Mutational analysis of a minibinder against an AMP-binding enzyme C-terminal domain-containing protein

Target sequence: MDEDGYVYIMDRKKDMIKSGGVAMWPREIEEVILRHPAVKEAAVIGIPDSEWGEGVHAIIVLKDGEMATEQEIINFCKKHMASYKKPKSIEFLKSLPVSAYGKILKRELRERYWLGRERKV

Starting binder sequence: SEEEYDEASDRAYEIFKEIVRKYKAGKISEEEHVELFREIERMERRFREGEVDVEEFEEFLRIVEKR

Structure prediction before any mutation:
């Protein structure tokens, strides 16, 4: 609840995205995406990218009955962050995998993108 | 305008990509790479917030592109 007073949500170091040789923190990008009226949940991860090393990839759960395209979400991000931080790709899911404590399991989201590769965190 | 913002944003993005290519090729140092990213990001923010107009932002991009 980043708008509920002074609640500061920190990314874990292993969730950092190193893109184009610079560190990016998923929470910063997720907070922008969550401002979009159609978005219910967002998780941002790094996936392999030939130009950037890691590319920003956003996984989005839309609110019930809402519609948004990949390009609409990317265009929204362009208006609210540095251009290099915008997602390179979007994936839409019905729900995000969560732990027993309610924490989004980003390792599960990353797994298929890093098969046969070693992600340096 | 929104169209002008979108086009300038796309141009800045392409410049970031070129900086990454130069860094990976060893043509600029890690320090130069980080500083260029910081400079462009700062100017993008100023443009987004209306502190500079499109002419000023595009002139900045031309200068950076030649460096």

All structures and binding effects described here were predicted by evaluating computer-modelled interfaces, not measured.

(1) The variant combining V20→S and K24→Q in helix 1 with F37→W in helix 2 ranked about level with the starting design, which was kept. S20 traded packing against target G20 and W52 for a hydrogen bond to the target E51 backbone, and Q24 kept only one of lysine's two backbone partners. The larger W37 added target G20 and W52 to its contacts with V22 and Y84, possibly offsetting those losses.

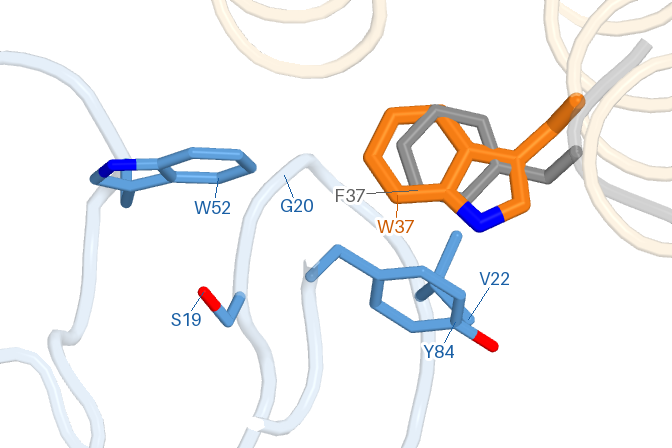
F37→W near target G20, V22, W52 and Y84, with the old side chain in gray, the new one in orange and target residues in blue. Throughout, dashed lines are the polar contacts of just the one model drawn; a bond that most other predictions lack is treated as absent in the text.

(2) D10→G (helix 1) with E41→V (helix 2) greatly underperformed the starting design in silico. Binder D10 and D6 both lost their salt bridges to target K78. V41 still packed against target A82 and Y84 but could not replace glutamate's hydrogen bond to Y84 or salt bridge to K85. Glycine may also have weakened the helix.

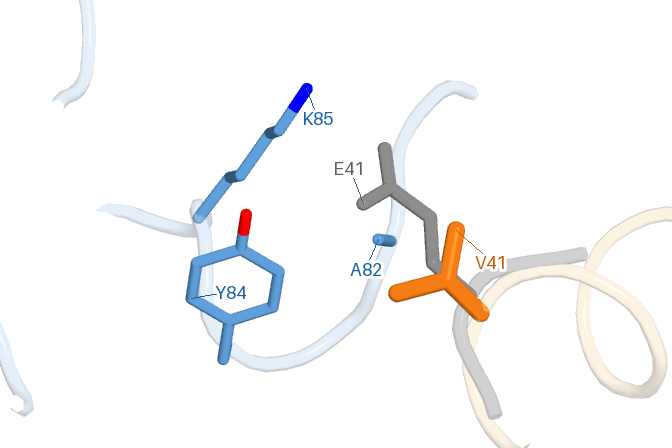
E41→V beside target A82, Y84 and K85.

(3) Y5→F and V20→F, both in helix 1, were together predicted to stabilize the complex, giving a new best design. F5 touched target K78 as well as K79, while F20 extended valine's contacts with target G20 and W52 to G21 and E51. A flat ring can lie close against glycine-containing loops, although the two mutations' contributions could not be separated.

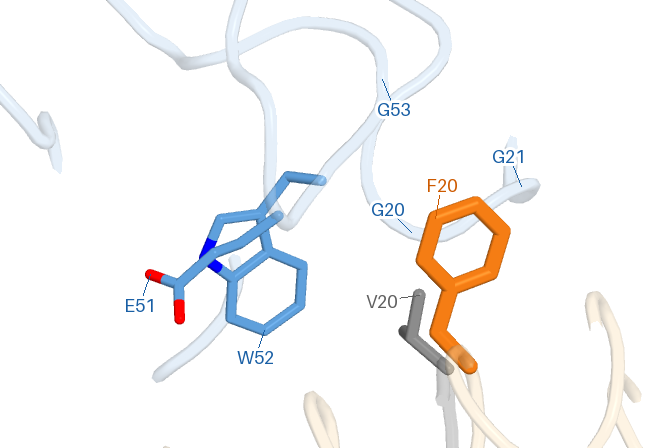
V20→F with target G20, G21, E51, W52 and G53.

(4) The helix 2 pair F37→E and E44→D ranked far lower than the best design so far. E37 hydrogen-bonded to target Y84 but lost contact with G20 and put a charge against the nonpolar V22. The shorter D44 lost glutamate's hydrogen bonds to the backbone and side chain of target S83. Either change could have been costly.

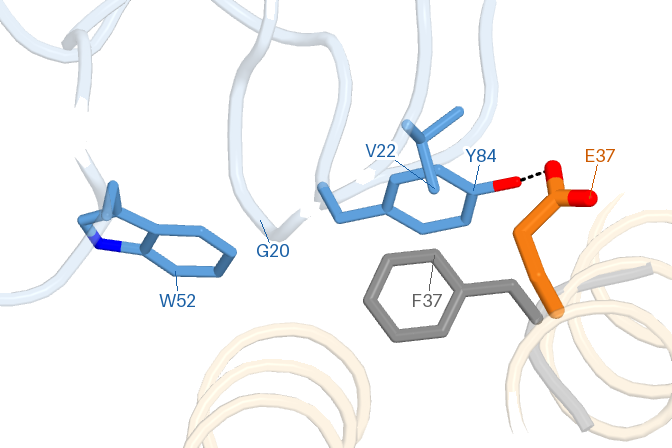
F37→E among target G20, V22, W52 and Y84.

(5) K17→D (helix 1), H33→P and F37→K (helix 2) were predicted to be severely damaging in combination. No reliable binding arrangement emerged, so the new contacts were unknown. Plausibly, aspartate repelled target E51, lysine's former salt-bridge partner, proline distorted the helix where histidine had bonded to target G20, and K37 suited the V22/Y84 surface poorly.

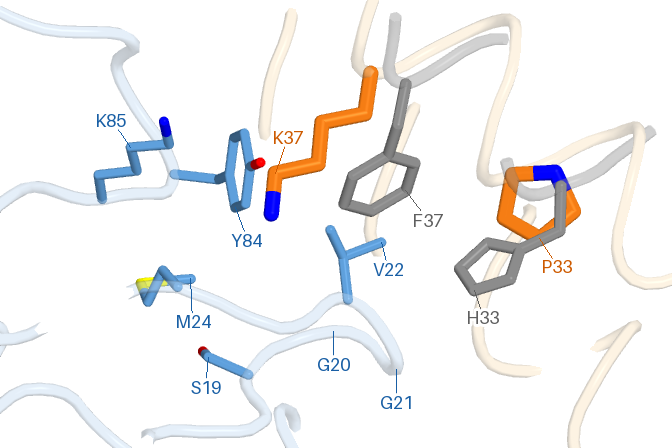
F37→K and H33→P, overlaid on the earlier design's pose, near target G20, G21, V22 and Y84.

(6) A variant carrying D6→N (helix 1), H33→N and V34→I (helix 2) outperformed the best design so far in silico and replaced it. N6 exchanged a salt bridge to target K78 for a hydrogen bond, N33 preserved the bond to the target G20 backbone, and I34 newly grazed target G21 and V22. Binder E30 also paired with target K18, F37 reached target W52, and K24 regained a bond to the target S50 backbone, suggesting a closer overall fit.

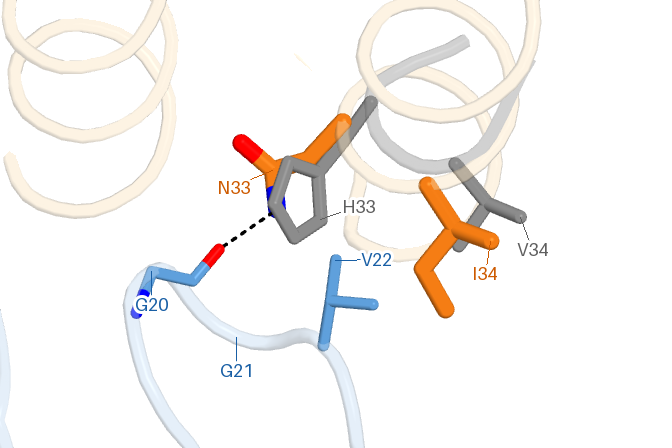
H33→N and V34→I next to target G20, G21 and V22.

(7) A12→V and F20→N (helix 1) with E30→Q (helix 2) were predicted to destabilize the complex substantially. V12, like alanine, only brushed target S83. N20 bonded to the target E51 backbone and still touched W52, but left G20 and G21. Q30 gave up the salt bridge to target K18 for a bond to the G21 backbone. Since serine had been tolerated at binder position 20 in variant 1, polarity there was probably not the whole explanation.

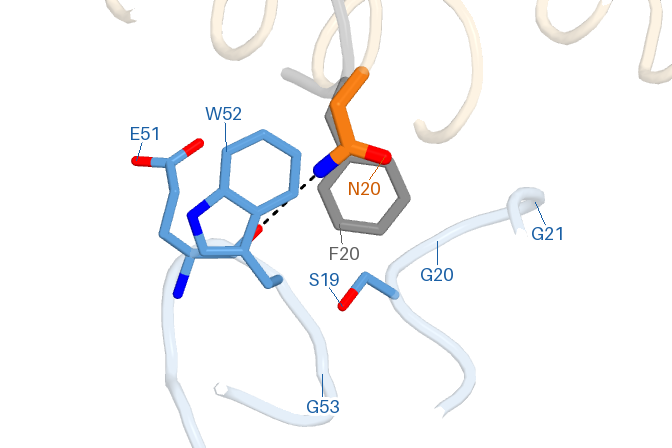
F20→N near target G20, G21, E51 and W52.

(8) The helix 1 reversions N6→D and F20→V left the ranking essentially unchanged, so N6 and F20 were retained. D6 restored the salt bridge to target K78, whereas V20 lost target G21 and E51, and binder Y13 lost its hydrogen bond to target W52. Either these effects cancelled or neither position had contributed much to the earlier gains.

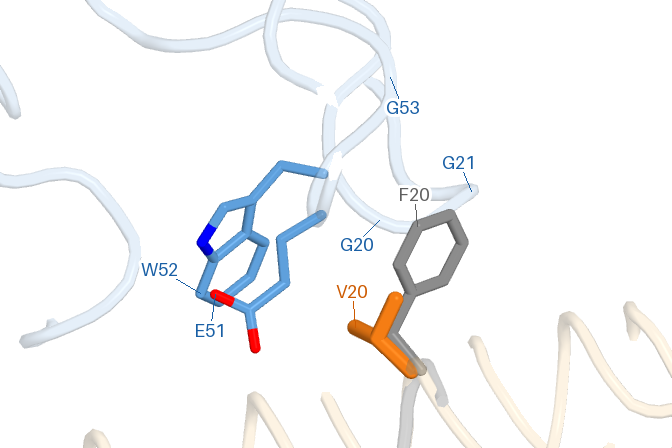
F20→V with target G20, G21, E51, W52 and G53.

(9) With K17→L (helix 1), I34→L and F37→L (helix 2), the design underperformed by a wide margin in silico. L17 packed against target E51 as well as W52, and L34 remained at the edge of the interface. L37 kept target V22 and Y84 but lost G20 and W52, suggesting that leucine could not fill the ring's space. Polar links to target K18, S50 and K78 also disappeared.

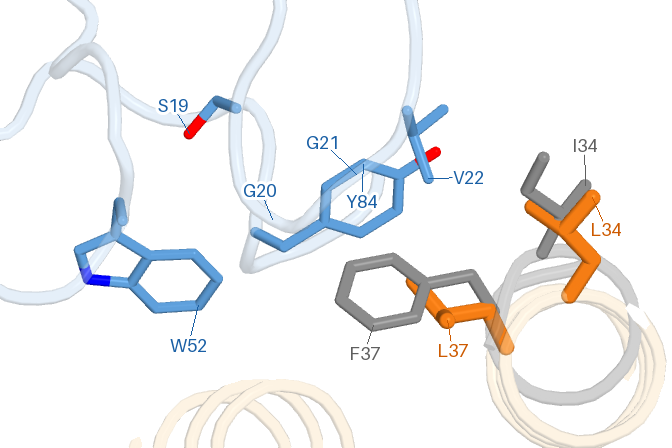
F37→L and I34→L facing target G20, G21, V22, W52 and Y84.

(10) A12→G (helix 1) plus E44→R (helix 2) ranked far lower. G12 lost alanine's faint contact with target S83, and R44 rested against S83 without glutamate's hydrogen bonds. Binder E41 took over those bonds, but F5 and N6 disengaged from the target K78/K79 region. The positive charge may have displaced the binder from this lysine-rich surface.

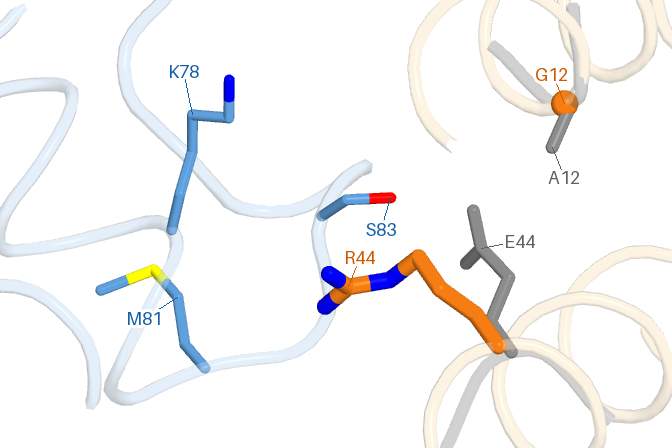
E44→R and A12→G near target K78, M81 and S83, with the old binder overlaid on the new pose.

(11) F37→L with E44→S, both in helix 2, was predicted to be highly damaging. The complex could not be modelled with confidence, leaving the cause uncertain. Both side chains became smaller, which may have weakened the packing around target V22 and Y84 and the hydrogen bonds to target S83 at once.

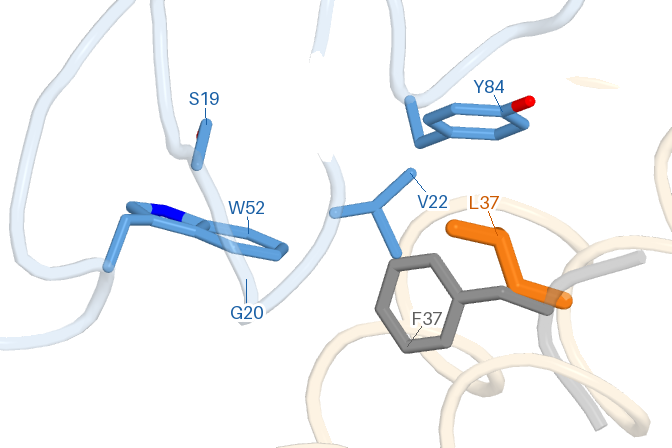
F37→L beside target G20, V22, W52 and Y84.

(12) R45→M and R48→L in helix 2 were predicted to be advantageous and were carried forward. R45 had made no consistent contact, whereas M45 packed against target M81. L48 kept arginine's packing with target K79, H80 and M81, though not its bond to the M81 backbone. Nonpolar contact and less positive charge near the target's lysines probably outweighed this loss and that of two salt bridges, from binder E2 to target K79 and binder D10 to target K86.

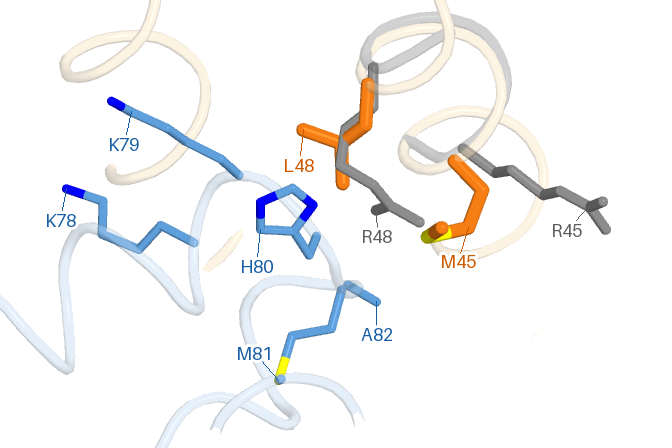
R48→L and R45→M alongside target K79, H80, M81 and A82.

(13) S9→T and K17→R (helix 1) with E31→R (helix 2) were predicted to be tolerated but brought no clear gain and were not adopted. T9, like serine, barely reached target K78 and S83, and position 31 stayed off the interface. R17 kept lysine's packing on target E51 and W52 and added a salt bridge to E51, perhaps too exposed to matter.

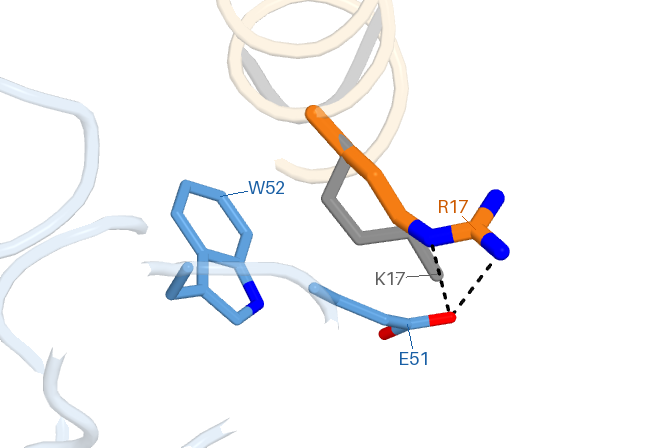
K17→R next to target E51 and W52.

(14) The combination of K17→R (helix 1), F37→H and E44→K (helix 2) ranked much lower. No dependable model of the complex was obtained. Because R17 had been tolerated in variant 13, the likelier causes were the smaller, more polar ring facing target V22 and Y84 and the charge reversal beside target S83.

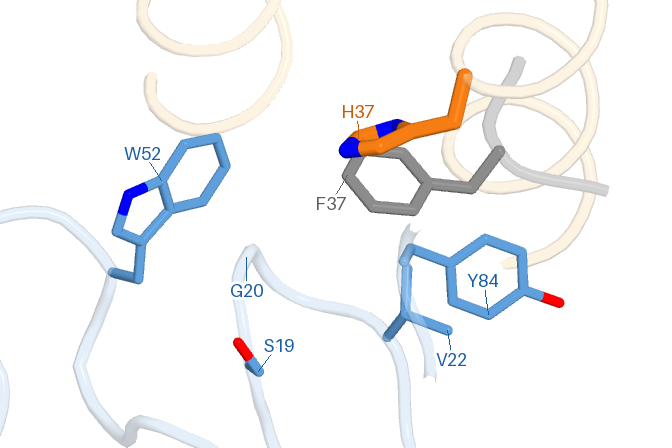
F37→H among target G20, V22, W52 and Y84.

(15) Y13→H and F20→L (helix 1) with E41→D (helix 2) were predicted to destabilize the complex strongly. Tyrosine had packed against target W52, S83, Y84, K86 and K88 and hydrogen-bonded to W52 and S83, but H13 kept only the W52 packing. L20 had the same partners as the tolerated valine, and D41 kept glutamate's favorable contacts, making Y13→H the leading suspect.

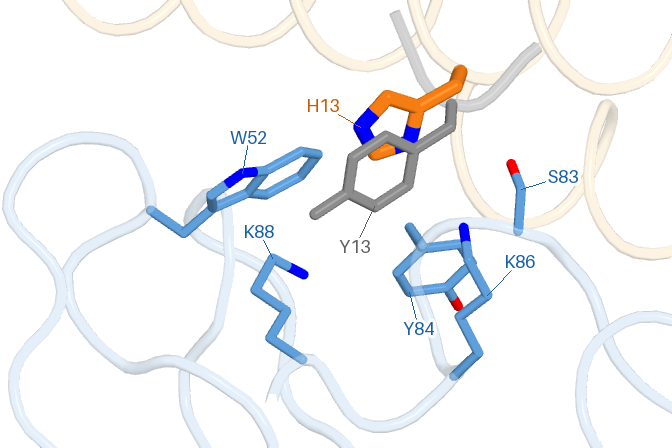
Y13→H with target W52, S83, Y84, K86 and K88.

(16) F16→L (helix 1) and E44→D (helix 2) together underperformed heavily in silico. L16 still packed against target W52 and Y84, and D44 kept both hydrogen bonds to target S83 while losing its packing there. Binder Y13 lost its backbone bond to S83, and E30 its salt bridge to target K18. These modest contact changes did not fully explain the large drop.

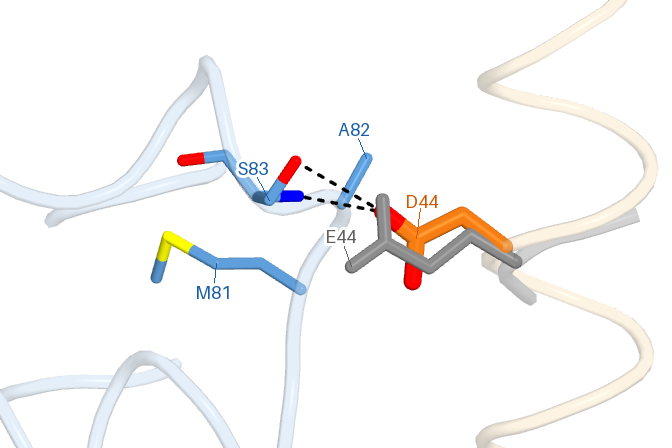
E44→D beside target M81, A82 and S83.

The best design overall was variant 12, which ranked far higher than the starting design and had a confidently predicted interface. It carried Y5→F, D6→N, V20→F, H33→N, V34→I, R45→M and R48→L.

Final binder sequence: SEEEFNEASDRAYEIFKEIFRKYKAGKISEEENIELFREIERMEMRFLEGEVDVEEFEEFLRIVEKR

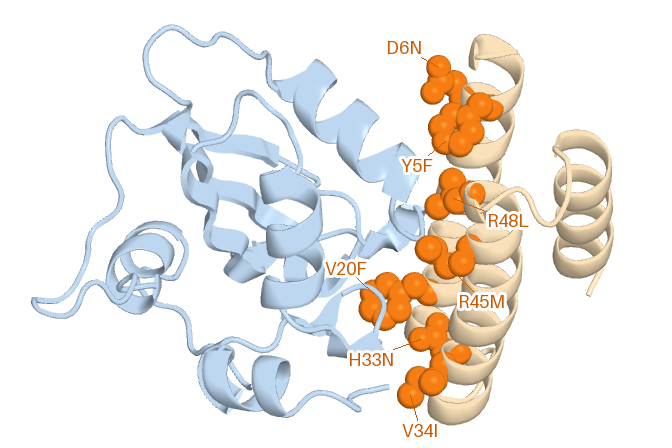
The final complex, with the target in pale blue, the binder in pale orange and side chains that differ from the start as orange spheres.

Although no mutation was tested alone, the predictions favored an aromatic core of binder Y13, F16 and F37 against target W52 and Y84. Tryptophan was tolerated at position 37, whereas every variant with a smaller or charged residue there ranked far lower. Position 20 was more permissive, accepting phenylalanine, valine or serine. Full-length glutamates were favored at 44, bonding to target S83, and at 41, engaging target Y84 and K85. At the edges, the predictions favored nonpolar residues at 5, 45 and 48 along target K78 to M81, aspartate at 10 and asparagine or aspartate at 6 for target K78, asparagine at 33 for the target G20 backbone, and lysine or arginine at 17 beside target E51. They argued against shrinking the core aromatics, shortening E44 or reversing its charge, and putting glycine or proline in the helices.